Engineer: The target is a DNA-binding response regulator of the OmpR family, from Parvularcula.

Target sequence: MIDPAPTRAADLVLVVEDEPMTAMLLAQAVKDRGLDVVGPHRDANTARAAVEKGGLAAALLDVSLDAGETSAPVADALAAAGVPFAFVTGYGTETAQVVRAHPERLVIPKPVDRETLGILLDELLPAGIGSGA

Starting minibinder: PEAEVQTLEDLFGPEAREKVEAYREAEREFNAYPAGSPENLEALRRLEEFKREFWRRGDEARAARQ

Predicted structure:
Amino acid sequence: MIDPAPTRAADLVLVVEDEPMTAMLLAQAVKDRGLDVVGPHRDANTARAAVEKGGLAAALLDVSLDAGETSAPVADALAAAGVPFAFVTGYGTETAQVVRAHPERLVIPKPVDRETLGILLDELLPAGIGSGA
Amino acid sequence: PEAEVQTLEDLFGPEAREKVEAYREAEREFNAYPAGSPENLEALRRLEEFKREFWRRGDEARAARQ
């Protein structure tokens, strides 16, 4: 078919979470908004590589990852790239060093539901992104 | 489009319902008992087993799509 209609800015949302049910919940919330999921990624290295590829409209990050790793390198890369992001993280990690290093980012404690995540995504994204559904 | 639209049923097949129910029960027990209690630690072990299986199957599914 013909030339597709001009697309809006990137509709890709990175999800970084090592806990399976939460990873699937986050991914589904992104899809519910008509956005595309990058990931979910369980570790910082693969997630950071995804940030470096570019094209992300937003990201949802857990703070603590598998094997004692944190999402700090991913958060730093997102900030440097100007990508809006929020932490969705477990009780007791709201004051972690990575969160304190990014003090203007939203921090949403687990457990969360898809409705709350949808509101969070609306706050992260400019008007019009994710509304093409 | 090969987006990850798959459910746990896609990863675990006919065992998915039982796996999800077992995971949810372990999650409830993990949250219901004091941290470090025997019940809490047993629940944590079950959650870790599920986590390893989830990512292993997910990795295999992604490799199969290349």

Analyst: Every structure and binding effect here is computed, not measured.

Engineer: What does F54→L/D59→Y do in the binder's third helix?

Analyst: It is predicted to impair binding. Binder F54 rests against target P20 and M24, while D59 forms a salt bridge with target R42. The mutant cannot be placed reliably, so its contacts are unknown. Losing either the ring or the charge could be responsible. The starting sequence remains the working design.

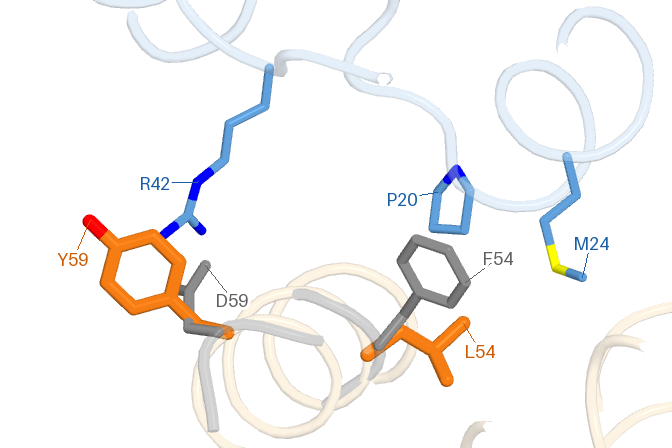
F54→L/D59→Y overlaid on the earlier design's pose near target P20, M24 and R42, with old side chains gray, new ones orange and target residues blue. These views use one predicted model apiece and draw its polar contacts as dashes; only those that persist from model to model count as bonds in the text.

Engineer: What about A3→Y/T7→L in the first helix?

Analyst: Predicted binding is improved, and both swaps are kept. Binder A3 has no stable contact, whereas Y3 lies against target R114. T7 only grazes target M24, but L7 packs against both M24 and Q28. Binder E4 also gains target M21, while L8 loses M24. Larger side chains probably bury more surface, though neither swap can be credited alone.

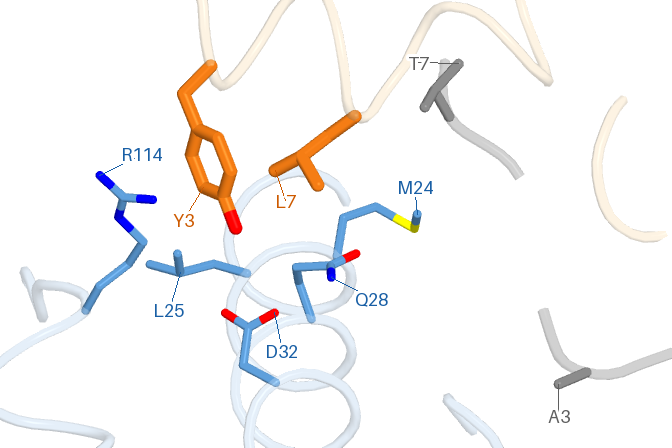
A3→Y/T7→L with target M24, L25, Q28, D32 and R114.

Engineer: How does F54→M fare?

Analyst: This mutant is less likely to bind, by the model, and is dropped. The binder ring that covers target P20 and M24 is gone, and no dependable bound arrangement emerges. Methionine is also hydrophobic, so the site seems to need the shape or rigidity of phenylalanine as well.

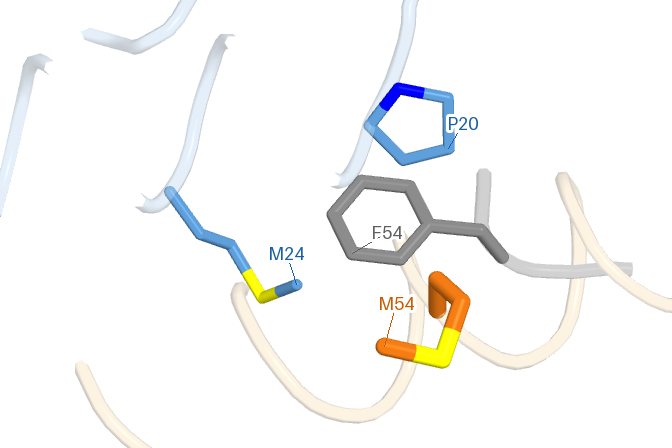
F54→M beside target P20 and M24.

Engineer: And G58→Y, one turn along that helix?

Analyst: The swap is predicted to be helpful and joins the working design. Glycine makes no lasting contact, but tyrosine leans on target P40 and hydrogen-bonds to the backbone of G39 and P40, plausibly anchoring the binder to that loop. Elsewhere, binder E2 gains a salt bridge to target R114, Y3 meets target A27 and makes a backbone hydrogen bond to Q28, and E4 leaves target M21.

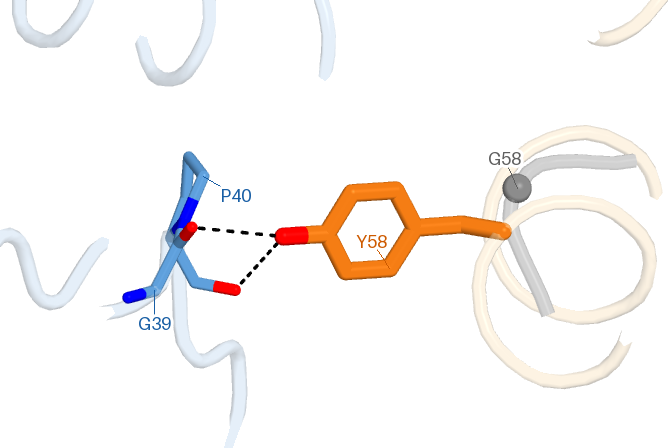
G58→Y with target G39 and P40.

Engineer: What happens with R62→Q, near the end of helix three?

Analyst: Predicted binding is essentially unchanged. Binder R62 only brushes target G39, P40 and H41, and glutamine holds no steady contact, suggesting the arginine contributes little. The binder shifts, trading its recent E2 and Y3 contacts for packing of Y3, E4 and L7 against target R114, M21 and Q28, respectively. The working design keeps R62.

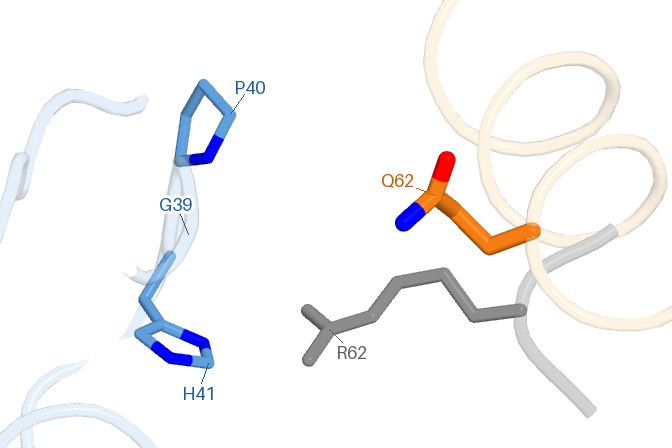
R62→Q near target G39, P40 and H41.

Engineer: What comes of E2→Y/E4→L, at the start of helix one?

Analyst: The pair is predicted to be harmful, so both glutamates stay. Binder E2 touches target Q28 and pairs with R114, whereas Y2 just skims Q28. L4 retains E4's contact with target M24 and adds a backbone hydrogen bond to Q28. The lost salt bridge may outweigh that gain, but the two effects are not separated.

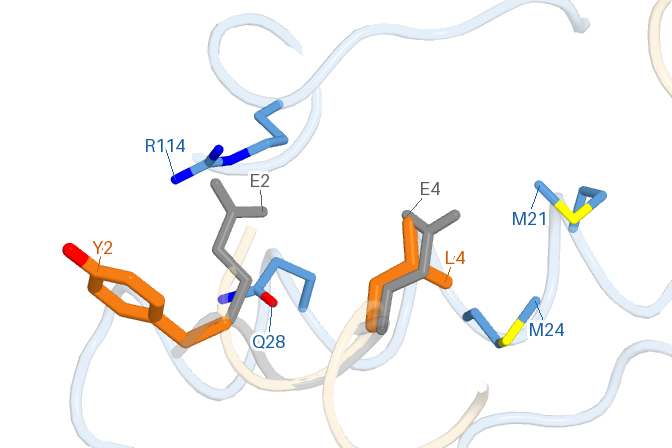
E2→Y/E4→L with target M21, M24, Q28 and R114.

Engineer: How about L8→F in the same helix?

Analyst: It is predicted to improve binding and is carried forward. In the working design, binder L8 reaches only target M24, while phenylalanine spans P20, M21 and M24. The broad ring appears to cover this hydrophobic patch more fully. The binder also shifts: Y3 exchanges target A27 and its hydrogen bond to Q28 for packing against L25 and R114, E4 regains target M21, and E2 loses its salt bridge.

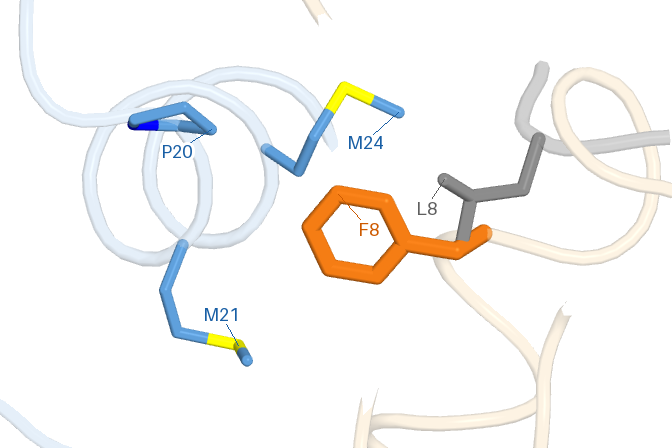
L8→F beside target P20, M21 and M24.

Engineer: What does L11→Y/Y23→F do, across the first two helices?

Analyst: By the model, this mutant is more likely to bind, and it becomes the working design. Binder L11 has no persistent contact, and Y11 only grazes target M24. F23 gives up tyrosine's hydrogen bond to target E19 but lies against E19 and M21. Meanwhile, binder W55 trades target P40 for P20 and A23. That repacking may matter, since the direct contacts explain little.

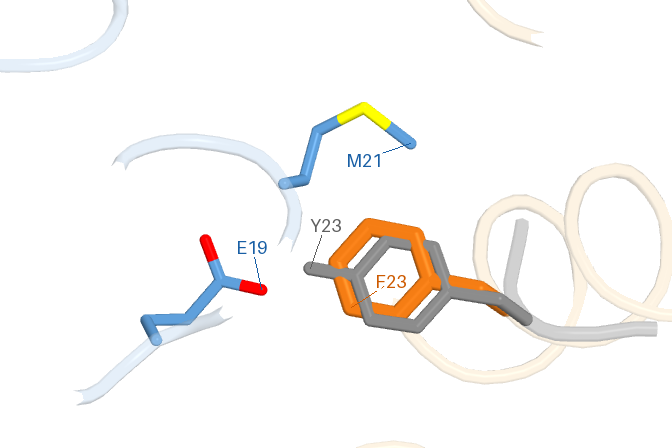
Y23→F with target E19 and M21.

Engineer: And Y58→L, back in the third helix?

Analyst: Predicted binding is reduced, so Y58 stays. Leucine still touches target P40, but has no hydroxyl to bond with the backbone of G39 and P40. Binder W55 moves from target P20 and A23 to P40 and H41, and binder R62 picks up a hydrogen bond to the G39 backbone. These apparently do not replace what tyrosine provides.

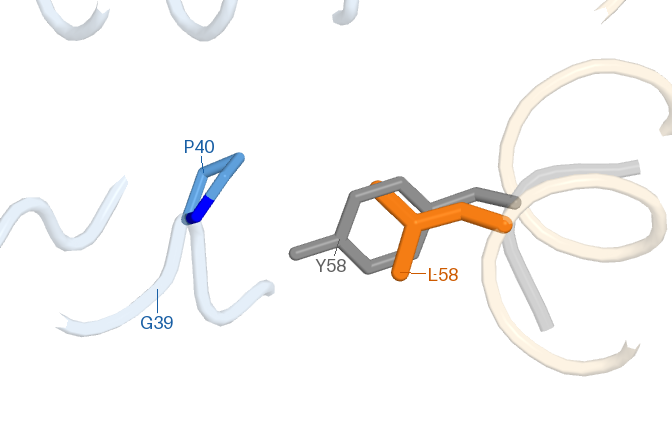
Y58→L near target G39 and P40.

Engineer: What is the effect of Y3→D/Y11→S in helix one?

Analyst: Together they are predicted to impair binding, and neither is kept. Binder Y3 rests on target L25, Q28 and R114, while aspartate hardly reaches R114 despite its complementary charge. S11 loses the faint touch on target M24, and binder W55 slips from target P20 and A23 to P40. Small polar side chains probably leave too much surface uncovered.

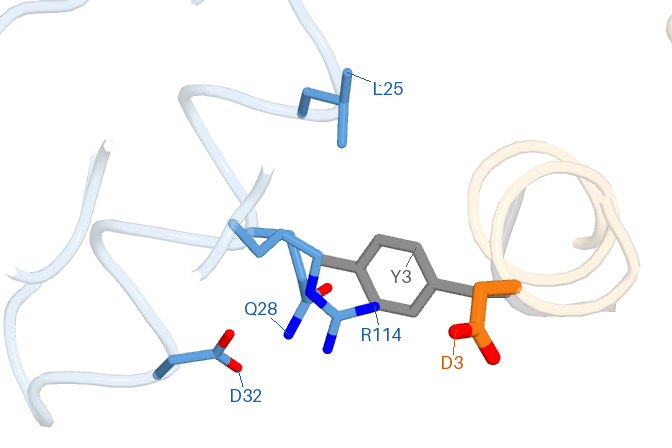
Y3→D with target L25, Q28, D32 and R114.

Engineer: How does E4→L/R62→E turn out?

Analyst: It is predicted to be harmful and is set aside. Binder position 4 switches from target M21 to L25, and position 62 has no stable contact before or after. Binder E48 now sits near target D66, so repulsion between these acids may contribute, though neither swap can be singled out.

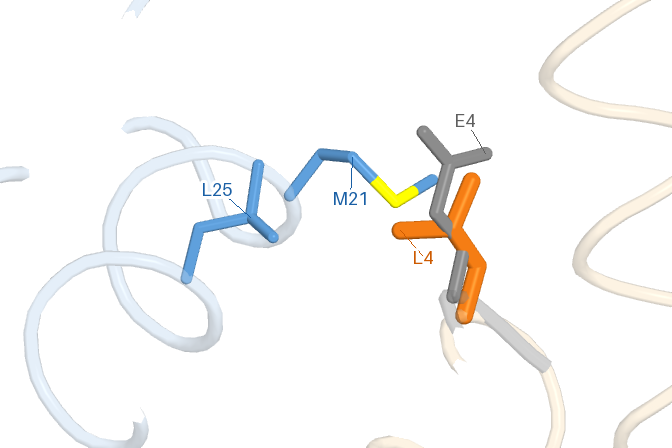
E4→L beside target M21 and L25.

Engineer: What about F8→N/Y11→F in the first helix?

Analyst: Predicted binding is greatly reduced, and the working design stands. Binder N8 keeps target M24 but loses P20 and M21, while F11 skims M24 much as tyrosine does. Binder F50 gains target M21, but L7 loses target L25 and F23 loses target E19. A small polar amide on the hydrophobic patch seems the likelier cause, although this pair cannot prove it.

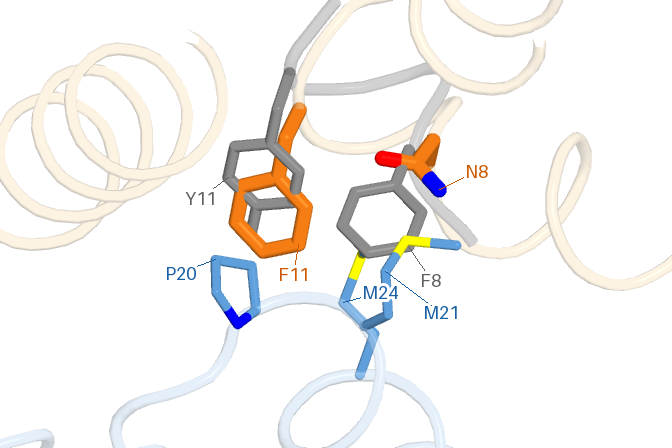
F8→N/Y11→F with target P20, M21 and M24.

Engineer: And F8→M/F23→Y?

Analyst: The model makes this mutant less likely to bind, so both phenylalanines remain. Binder M8 holds target M21 and M24 but misses P20. Y23 keeps its packing and restores the hydrogen bond to target E19, yet binder Y58 loses its hold on target G39 and P40. The recovered bond may be too little to offset these losses.

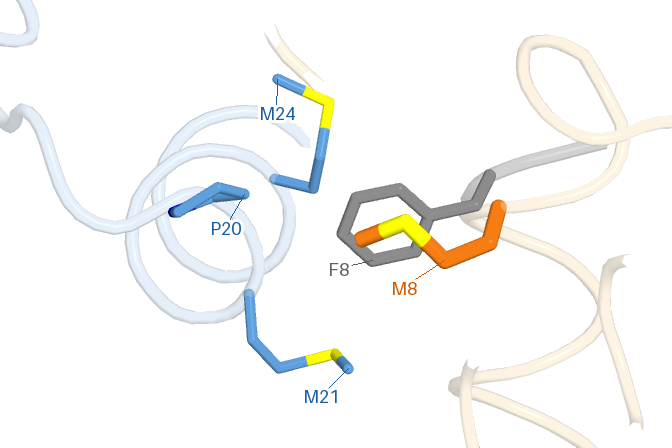
F8→M near target P20, M21 and M24.

Engineer: What does Y11→K do alone?

Analyst: It is predicted to impair binding and is not adopted. Binder Y11 has only a glancing contact with target M24, and lysine makes no steady one. Binder W55 also loses target P20 and A23, as it does in the mutant carrying S11. An aromatic ring at position 11 may therefore support the interface indirectly.

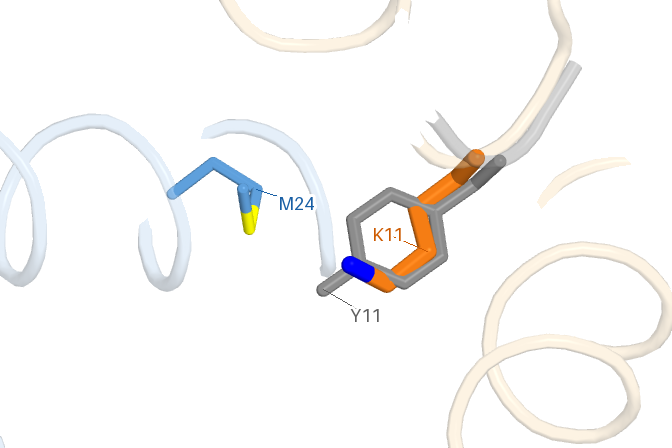
Y11→K beside target M24.

Engineer: How does L7→D/V20→A fare, in helices one and two?

Analyst: The pair is predicted to be very harmful and is discarded. Binder L7 sits against target M24, L25 and Q28, and binder V20 against target M21. The mutant has no trustworthy placement from which to read contacts. Burying a charge is generally costly, and shortening valine could leave a gap, so both may contribute.

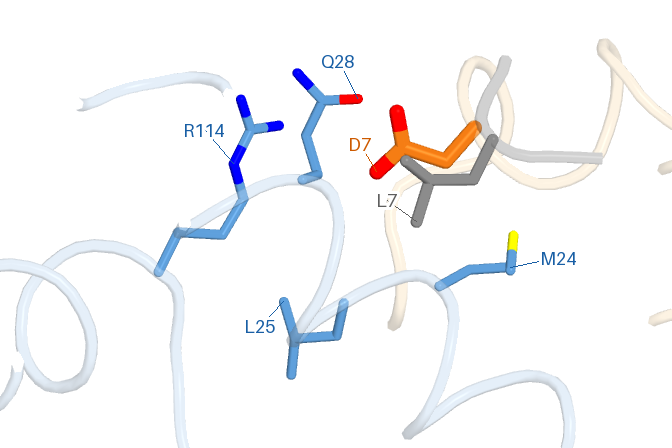
L7→D with target M24, L25, Q28 and R114.

Engineer: What happens with Y58→Q?

Analyst: Predicted binding is sharply reduced, so tyrosine is retained. Glutamine can form hydrogen bonds, but here it merely brushes target G39 and P40. Binder Y3 loses target Q28, F23 loses target E19, and W55 exchanges target P20 for P40. Alongside the leucine mutant, this suggests the loop favors a side chain that both packs on the proline and reaches the backbone.

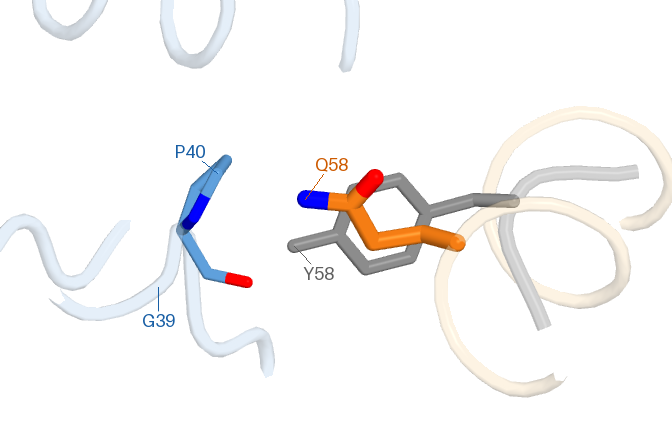
Y58→Q near target G39 and P40.

Engineer: And F50→W/K51→E in helix three?

Analyst: This mutant is far less likely to bind, by the model, and is not kept. Both binder positions still touch target P20, but K51's salt bridge to target D18 disappears. Binder L7 and F23 also lose target L25 and E19, respectively. Reversing the charge beside an acidic loop is a plausible cause, though tryptophan's bulk may play a part.

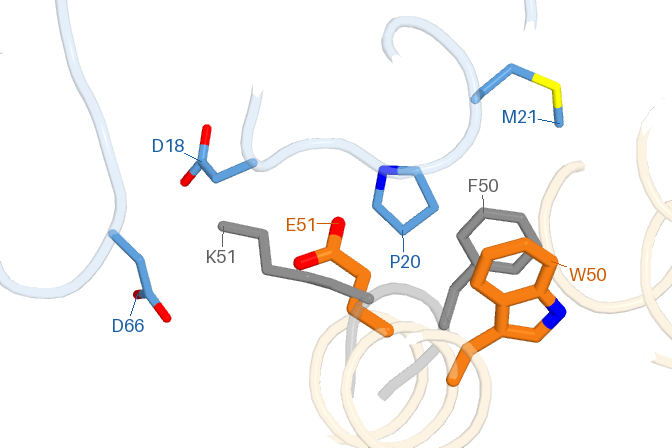
F50→W/K51→E with target D18, P20, M21 and D66.

Engineer: Which design comes out best overall?

Analyst: The one carrying A3→Y/T7→L/L8→F/L11→Y/Y23→F/G58→Y. Its predicted binding is greatly improved over the start, and its interface is modelled with confidence.

Final sequence: PEYEVQLFEDYFGPEAREKVEAFREAEREFNAYPAGSPENLEALRRLEEFKREFWRRYDEARAARQ

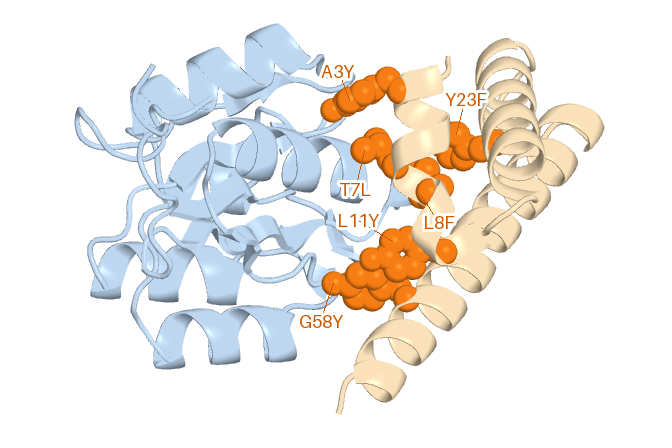
The whole final complex, with the target pale blue, the binder pale orange and side chains that differ from the start as orange spheres.

Engineer: So what does this target want from a binder?

Analyst: The predictions favor hydrophobic cover over the target's helical patch of P20, M21, M24 and L25. Binder L7, F8, V20, F23, F50 and F54 supply it, and single swaps support phenylalanine at positions 8 and 54. At the edges, they favor binder Y3 against target L25, Q28 and R114, Y11 in an apparently supporting role, and Y58 bonding to the backbone of target G39 and P40. Binder W55 packs between target P20, A23 and R42 and bonds to the D18 backbone, though it is never varied. Complementary charges complete the interface, with binder K51 facing target D18 and binder D59 facing target R42.

The predictions argue against replacing Y58 with leucine or glutamine, F54 with methionine, or Y11 with lysine. On the less direct evidence of paired swaps, they also disfavor small polar or charged residues at binder positions 3, 7 and 8, and an acid at position 51.